Researcher: The target is the FAD-binding FR-type domain of sulfhydrogenase 1 subunit gamma from Pyrococcus furiosus: YALHRVKVLKVYSLTETEKLFLFRFEDPELAEKWTFKPGQFVQLTIPGVGEVPISICSSPMRKGFFELCIRKAGRVTTVVHRLKPGDTVLVRGPYGNGFPV

The starting nanobody, numbered sequentially along its chain, is: QVQLQESGGGLVQAGGSLRLSCAASGSVSSDDFMGWYRQAPGKQREFVAISSEYFIKYAGSVKGRFTISRDNAKNTVYLQMNSLEPEDTAVYYCNVRGIDGDYWGQGTQVTVSA

Computed backbone of the complex, before any changes:
């Protein structure tokens, strides 16, 4: 399971406990090829802290990007909520079966 | 460039309903997030609802009473507001989130009388 570098492009506060993050893959070749199905999730990995499974909430039609709505609920997601545009983290996936049709 | 025009605001009694519309001009994809925010006098702008093709999220204070929907053929997002309370009184703003920037409407006033 390869870890991929992703950069935070934008962060939006939705509620007091939920933020919407826009990520871009740093490797341009991977950005062109990486895809997912609606309802799949990724493992968002923070080195030295941990990883969390988060459902992908954006459209797979936007190649090279994905968005995660992340609720602050524990130690790892609390660290994630401190991320700012320009920060780099790691991601594995996509995983899961996607939404039922 | 995207320009947004809200409509459908007005004065309504508590318990009533309103439907807000936001028509977008310019290039808006069904993949873009469109949403609604509101700002009451003396308060900061707060999130109400957001939608994309695969994702809908509501603020806790409106969940179950408000419904966001889209008509992609008309580049229009709607907010159906039911069971309105005086606390819902605010200027409601439409928002489109693109990769290259955010776009905001001018706002429409909603006033809910007791």
């Amino acid at each position: 399971y390869a870890l991929h570098r992703v950069k935070v492009l934008k962060v939006y506060s939705l509620t007091e406990t939920e933020k919407l993050f826009l990520f871009r893959f740093e490797d341009p070749e991977l950005a062109e090829k990486w895809t997912f199905k609606p309802g799949q999730f990724v493992q968002l990995t923070i080195p030295g802290v941990g990883e969390v499974p988060i459902s992908i909430c954006s459209s797979p039609m936007r190649k090279g990007f994905f968005e995660l709505c992340i609720r602050k609920a524990g130690r790892v997601t609390t660290v994630v909520h401190r991320l700012k545009p320009g920060d780099t983290v790691l991601v594995r996936g996509p995983y899961g079966n996607g939404f039922p049709v | 460039q995207v320009q947004l025009q809200e409509s459908g605001g007005g004065l309504v009694q508590a318990g009533g309903s309103l439907r807000l519309s936001c028509a977008a001009s310019g290039s808006v994809s069904s993949d873009d997030f469109m949403g609604w925010y509101r700002q009451a006098p003396g308060k900061q702008r707060e999130f109400v609802a957001i939608s994309s093709e695969y994702f809908i999220k509501y603020a806790g204070s409106v969940k179950g009473r408000f419904t966001i929907s889209r008509d992609n053929a008309k580049n229009t997002v709607y907010l159906q507001m039911n069971s309105l309370e005086p606390e819902d009184t605010a200027v409601y703003y439409c928002n489109v989130r693109g990769i290259d920037g955010d776009y905001w409407g001018q706002g429409t006033q909603v006033t809910v009388s007791a």

Modeller: All structures and outcomes here come from prediction rather than measurement, so real binding may differ.

Researcher: Take the starting nanobody as the reference, our best design so far. Does Asp102→Asn undermine what it does well?

Modeller: Yes, predicted binding is far weaker. Asp102, in CDR3, hydrogen-bonds to the target's Tyr12 and packs against it. The mutant cannot be placed reliably. Asparagine has a similar shape but no charge, suggesting that the carboxylate matters.

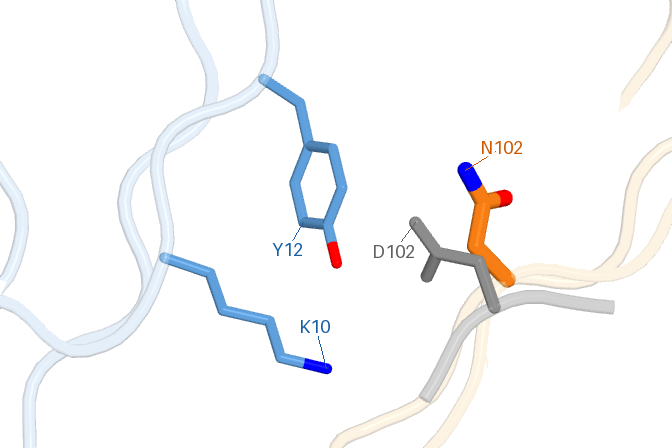
Asp102→Asn near Lys10 and Tyr12, with the old side chain gray, the new one orange and target residues blue. In every panel, a dashed line is a polar contact in that particular model; only those that persist from model to model count as bonds in the text.

Researcher: Before I order Asp31→Ser with Asp102→Thr, does the pair hurt binding?

Modeller: Yes, predicted binding suffers. In CDR1, position 31 trades its hydrogen bond and packing with the target's Ser59 for a backbone hydrogen bond and packing with Arg62. Thr102 only grazes the target's Tyr12. Either change could be responsible.

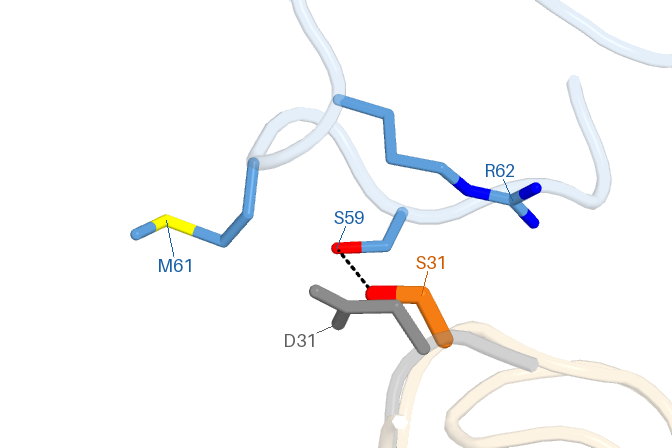
Asp31→Ser beside target Ser59, Met61 and Arg62.

Researcher: Do Tyr54→Ile and Phe55→Asn together help or hurt?

Modeller: They hurt badly in the prediction. In the reference's CDR2, Tyr54 rests on the target's Pro38, Ser59 and Pro60, and Phe55 covers its Cys57 and Cys69. The mutant's position is uncertain, plausibly because removing both rings sacrifices much nonpolar contact.

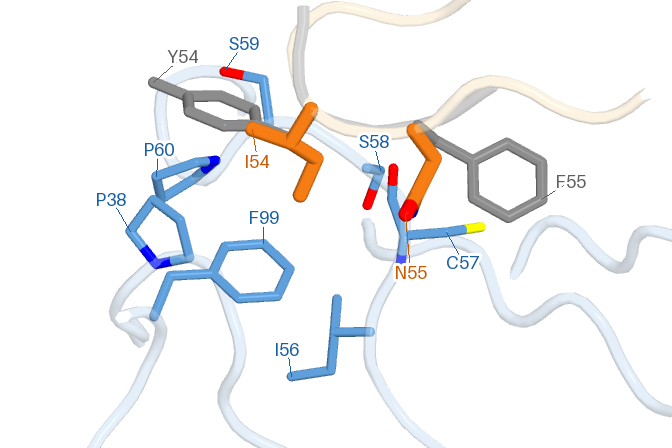
Tyr54→Ile and Phe55→Asn overlaid on the reference pose, near target Pro38, Cys57 and Pro60.

Researcher: Rate Phe55→Leu: helps, hurts or neutral?

Modeller: Neutral, as modelled. Leucine covers the same two target cysteines, and the binder's Tyr54 gains contact with the target's Cys57 and Ser58. An aromatic ring seems optional here, but with no clear gain the reference keeps phenylalanine.

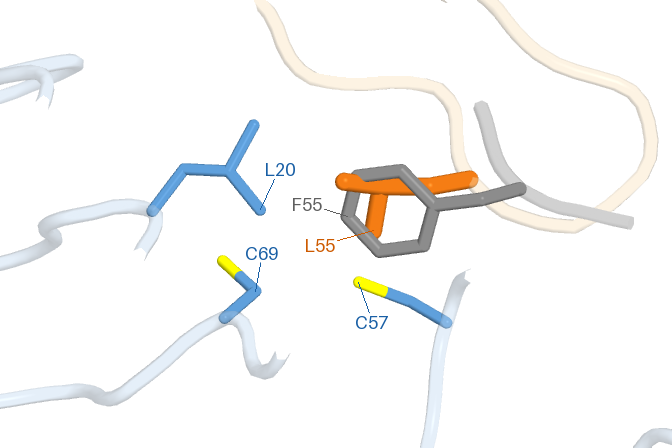
Phe55→Leu beside target Leu20, Cys57 and Cys69.

Researcher: Your verdict on Asp102→Ala: tighter, looser or the same?

Modeller: Much looser, by prediction, with no dependable binding arrangement. A methyl group cannot reproduce aspartate's hydrogen bond to the target's Tyr12, and offers less surface to pack against it.

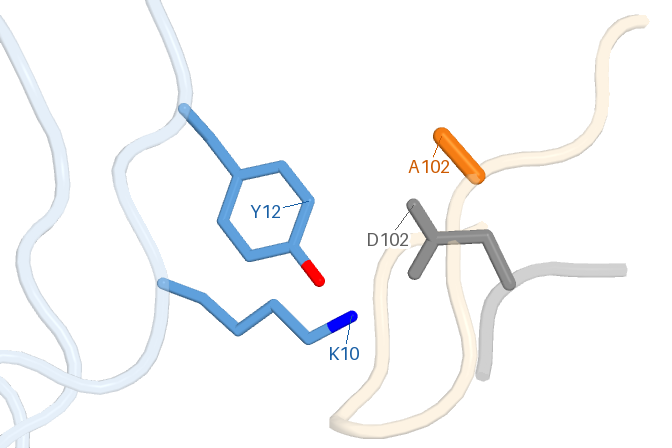
Asp102→Ala near target Lys10 and Tyr12.

Researcher: Does Asp102→Pro undermine the reference's hold on the target?

Modeller: Yes, it is expected to weaken it, and the mutant's placement is doubtful. Proline's side chain cannot hydrogen-bond to the target's Tyr12, and it also constrains the backbone.

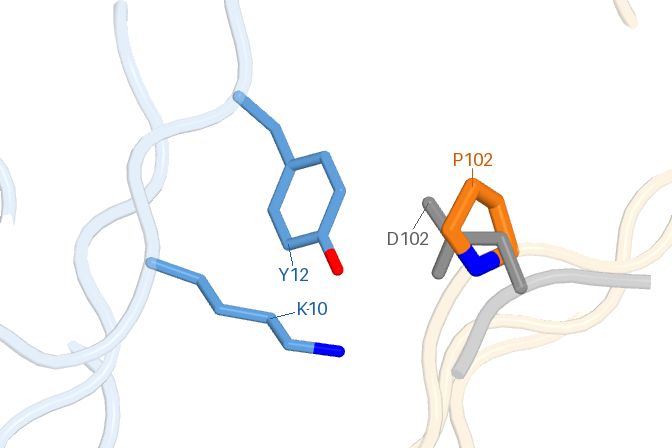
Asp102→Pro near target Lys10 and Tyr12.

Researcher: Before Phe55→Ile with Lys57→Tyr goes on the order sheet, does it hurt?

Modeller: Yes, predicted binding drops sharply, and no trustworthy complex emerges. The binder's Lys57, in CDR2, forms a salt bridge with the target's Glu18, which tyrosine cannot do. Isoleucine, branched near the backbone, may also fit the cysteines poorly. The two effects cannot be separated.

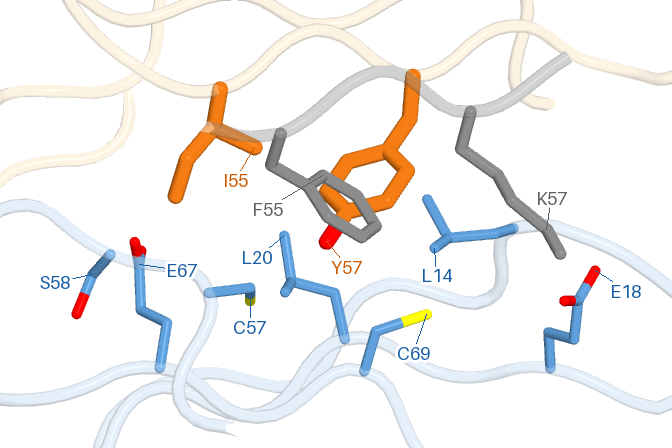
Lys57→Tyr and Phe55→Ile near target Glu18, Cys57 and Cys69.

Researcher: Does Phe33→Glu with Tyr54→Leu help or hurt?

Modeller: It hurts greatly in the model, leaving the docking unresolved. Phe33, in CDR1, lies against the target's Leu20, Cys57 and Glu67. Glutamate would bring like charges together there, while leucine may cover the target's prolines less well than Tyr54.

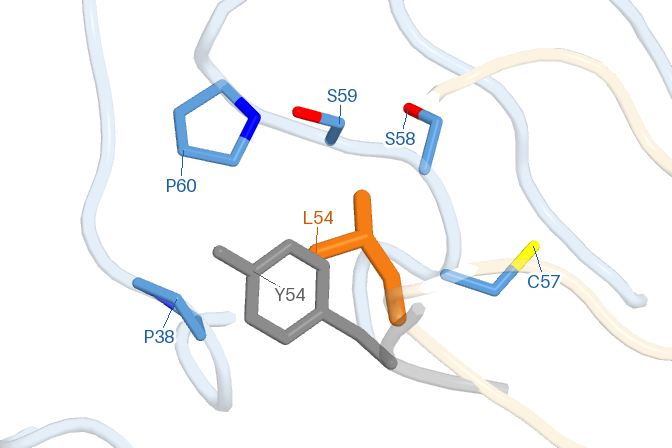
Tyr54→Leu overlaid on the reference pose, near target Pro38, Ser59 and Pro60.

Researcher: How do you rate Ser52→Tyr with Asp102→Phe?

Modeller: Very harmful to predicted binding, with no convincing fit. Ser52, in CDR2, only brushes the target's Cys57, and tyrosine might crowd that spot. However, losing Asp102's hydrogen bond to the target's Tyr12 could explain the result by itself.

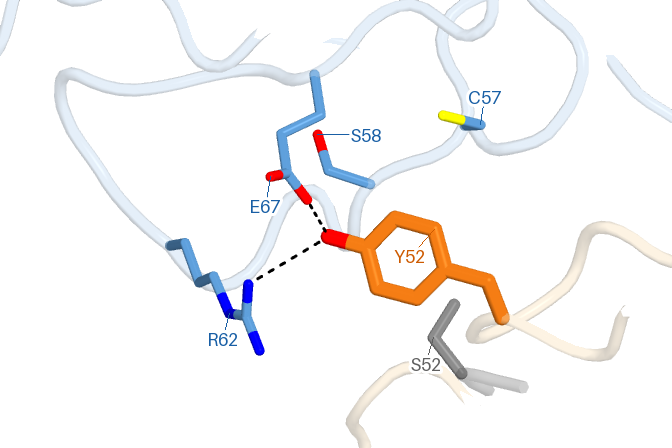
Ser52→Tyr near target Cys57, Ser58, Arg62 and Glu67.

Researcher: Is Phe55→Ser tighter, looser or the same?

Modeller: Far looser, the model predicts, and it cannot settle on a complex. Small, polar serine probably leaves the target's Cys57 and Cys69 uncovered. Since leucine is tolerated, nonpolar bulk appears to be what counts.

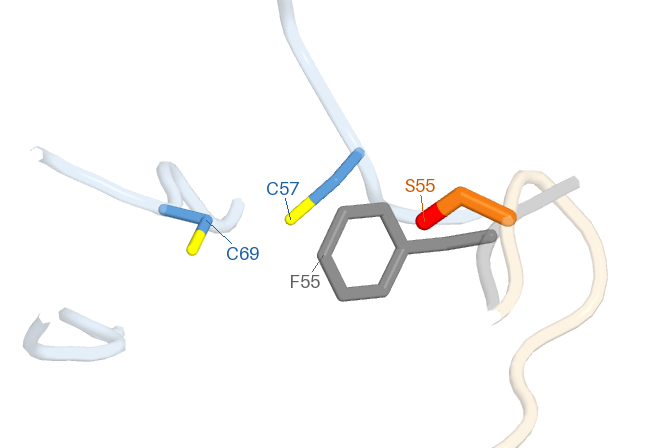
Phe55→Ser overlaid on the reference pose, beside target Cys57 and Cys69.

Researcher: Do Asp31→Asn and Lys57→Ser undermine the reference?

Modeller: Yes, expected binding is weaker, and the orientation is unclear. Serine cannot preserve the salt bridge to the target's Glu18. Asparagine might still hydrogen-bond to its Ser59, but there are no reliable contacts to check.

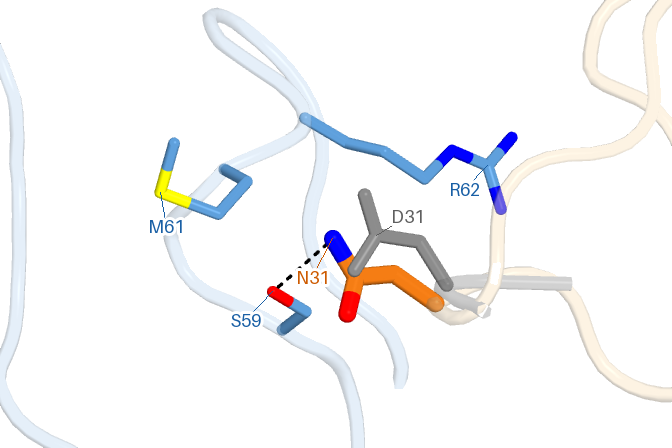
Asp31→Asn beside target Ser59, Met61 and Arg62.

Researcher: Before I order Arg97→Tyr with Ile99→Asp, will binding suffer?

Modeller: Yes, severely, according to the prediction, which finds no secure placement. In CDR3, Arg97 packs against the target's Tyr12 and Leu20 and pairs with its Glu67, while Ile99 lies on its Arg62 and Phe65. Putting a charge against that phenylalanine may be costly, though both positions change at once.

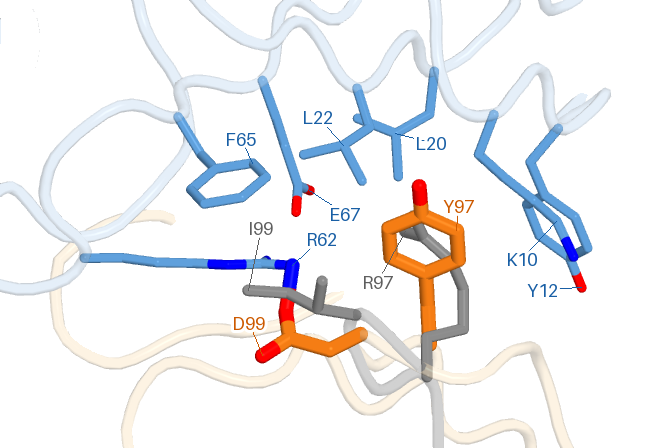
Arg97→Tyr and Ile99→Asp near target Tyr12, Arg62, Phe65 and Glu67.

Researcher: Do Lys57→Tyr and Ile99→Glu help or hurt?

Modeller: They hurt considerably in the prediction, and the mutant's contacts cannot be trusted. The pair removes the charge facing the target's Glu18 and again puts an acid where isoleucine meets its Phe65. Either could contribute.

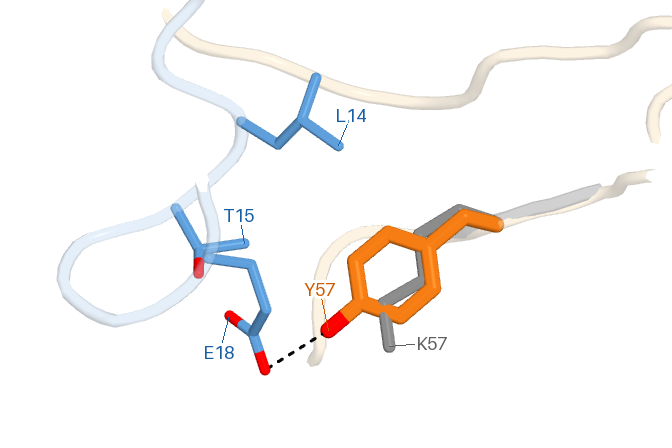
Lys57→Tyr near target Leu14, Thr15 and Glu18.

Researcher: Rate Ser52→Leu: helps, hurts or neutral?

Modeller: It helps predicted binding. Where serine hardly reaches the target's Cys57, leucine packs against its Ser58, and the binder's Asp31 gains contact with the target's Met61. The larger side chain probably fills spare room. This mutant becomes the reference.

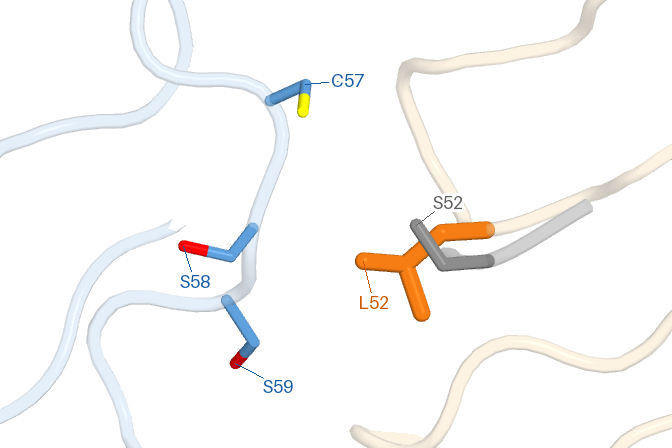
Ser52→Leu beside target Cys57, Ser58 and Ser59.

Researcher: Your verdict on Phe55→Tyr with Asp100→Asn?

Modeller: Much looser, as computed, with no well-defined complex. Tyrosine adds a hydroxyl that may suit the target's cysteine patch poorly. Asp100, in CDR3, makes only glancing contact with the target's Lys10, but its charge could still matter.

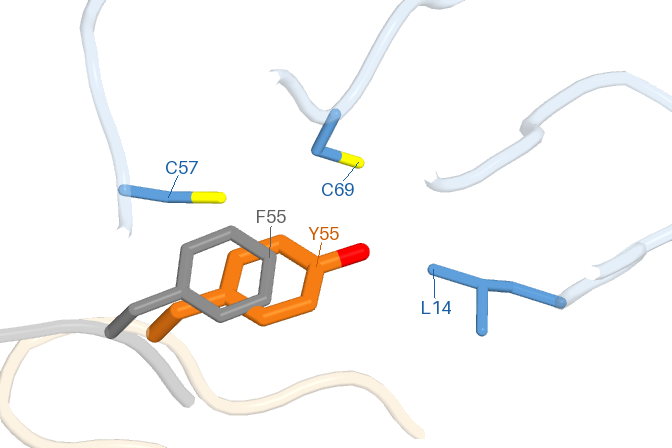
Phe55→Tyr near target Leu14, Cys57 and Cys69.

Researcher: Does Asp102→Lys undermine what the reference does well?

Modeller: Yes, predicted binding falls steeply, and the placement becomes unreliable. Lysine replaces the carboxylate that bonds to the target's Tyr12 with a positive charge, which the target's nearby Lys10 may repel.

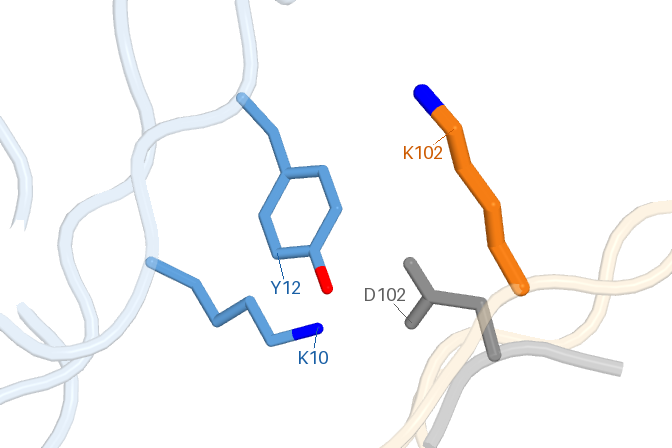
Asp102→Lys near target Lys10 and Tyr12.

Researcher: Before I order Arg97→Leu with Gly98→Arg, does this CDR3 pair hurt?

Modeller: No, it is predicted to help. Leu97 keeps the packing on the target's Tyr12 but gives up the salt bridge to Glu67. Arg98 makes a backbone hydrogen bond to the target's Lys10, which glycine scarcely contacts in the reference. The binder's Ile99 gains the target's Leu22, while the binder's Asp32 loses its salt bridge to Arg62. Those two bridges therefore look dispensable in this combination. Both replacements join the reference, with neither credited alone.

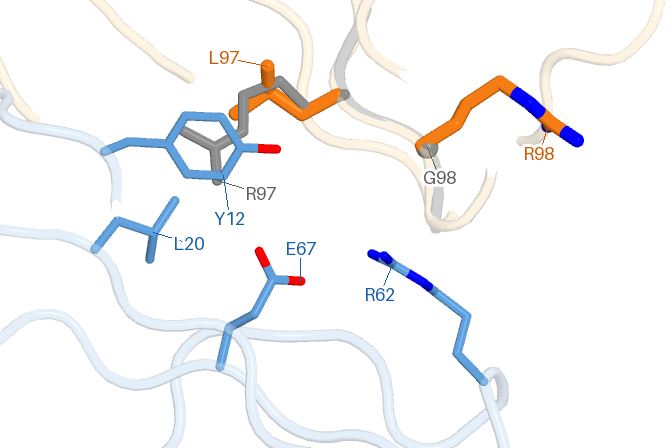
Arg97→Leu and Gly98→Arg near target Tyr12, Leu20, Arg62 and Glu67.

Researcher: Do Ala59→Gly and Gly101→Thr help or hurt?

Modeller: They help, as modelled. Position 59, in CDR2, only skims the target's Thr15 before and after, as does position 101, in CDR3, with its Lys10. The binder's Ile99 gains a backbone hydrogen bond to Lys10 but leaves the target's Leu22, and the binder's Phe33 leaves Leu20. The contacts don't clearly explain the gain, though a loop adjustment might. Both replacements carry forward.

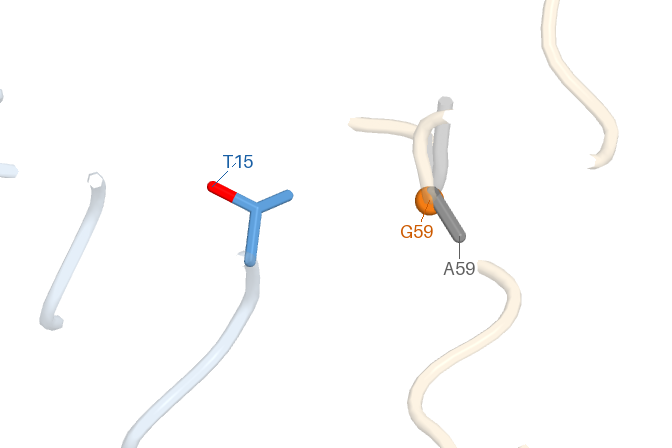
Ala59→Gly beside target Thr15.

Researcher: Rate Leu52→Gln with Arg98→Glu.

Modeller: It hurts predicted binding. Glutamine loses leucine's packing on the target's Ser58. Glu98 keeps the backbone bond to the target's Lys10, and the binder's Ile99 regains Leu22. The lost packing is a plausible cause, but the charge reversal may contribute. The reference stands.

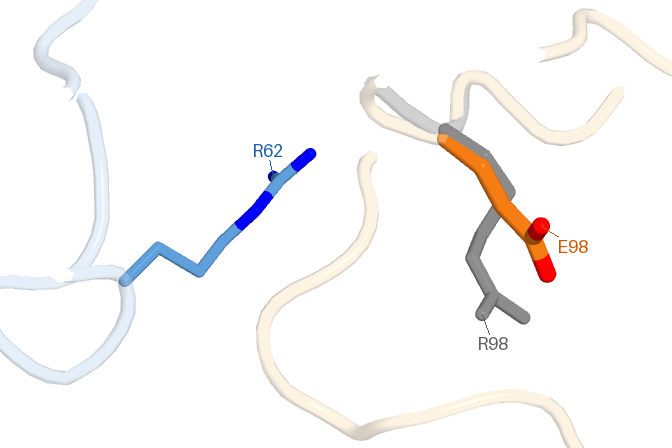
Arg98→Glu near target Arg62.

Researcher: Which design is best overall?

Modeller: The one carrying Ser52→Leu, Ala59→Gly, Arg97→Leu, Gly98→Arg and Gly101→Thr, with a confidently modelled interface and far better predicted binding than the start: QVQLQESGGGLVQAGGSLRLSCAASGSVSSDDFMGWYRQAPGKQREFVAISLEYFIKYGGSVKGRFTISRDNAKNTVYLQMNSLEPEDTAVYYCNVLRIDTDYWGQGTQVTVSA

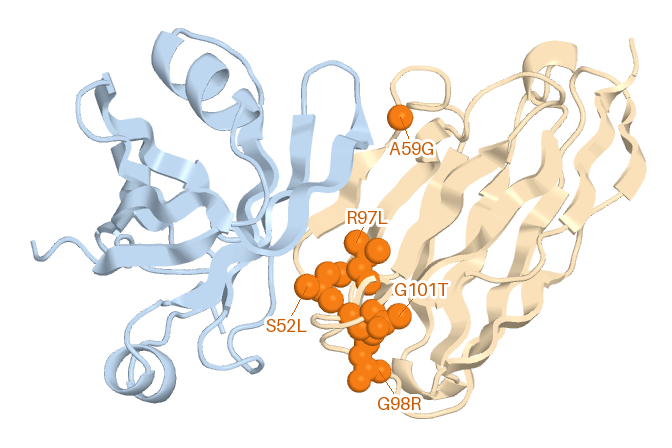
The final complex, with the target pale blue, the binder pale orange and changed side chains as orange spheres.

Researcher: What does this target want from a binder?

Modeller: The predictions favor aspartate at binder position 102, which in the final design bonds to the target's Tyr12 and forms a salt bridge with Lys10. They also favor phenylalanine or leucine at 55 over the target's two cysteines, and leucine at 52 against its Ser58.

From paired replacements, and so less certainly, they favor Lys57 facing the target's Glu18, Asp31 at its Ser59, rings at 33 and 54, and nonpolar Ile99 on its Phe65. Leu97 can cover the target's Tyr12, while the backbone at 98 and 99 bonds to its Lys10. Framework Phe47, never varied, rests on the target's Leu14 and Thr15.

They argue against replacing Asp102, even with asparagine, or putting a small polar residue at 55, and more tentatively against acids at 33 or 99 and losing the positive charge at 57.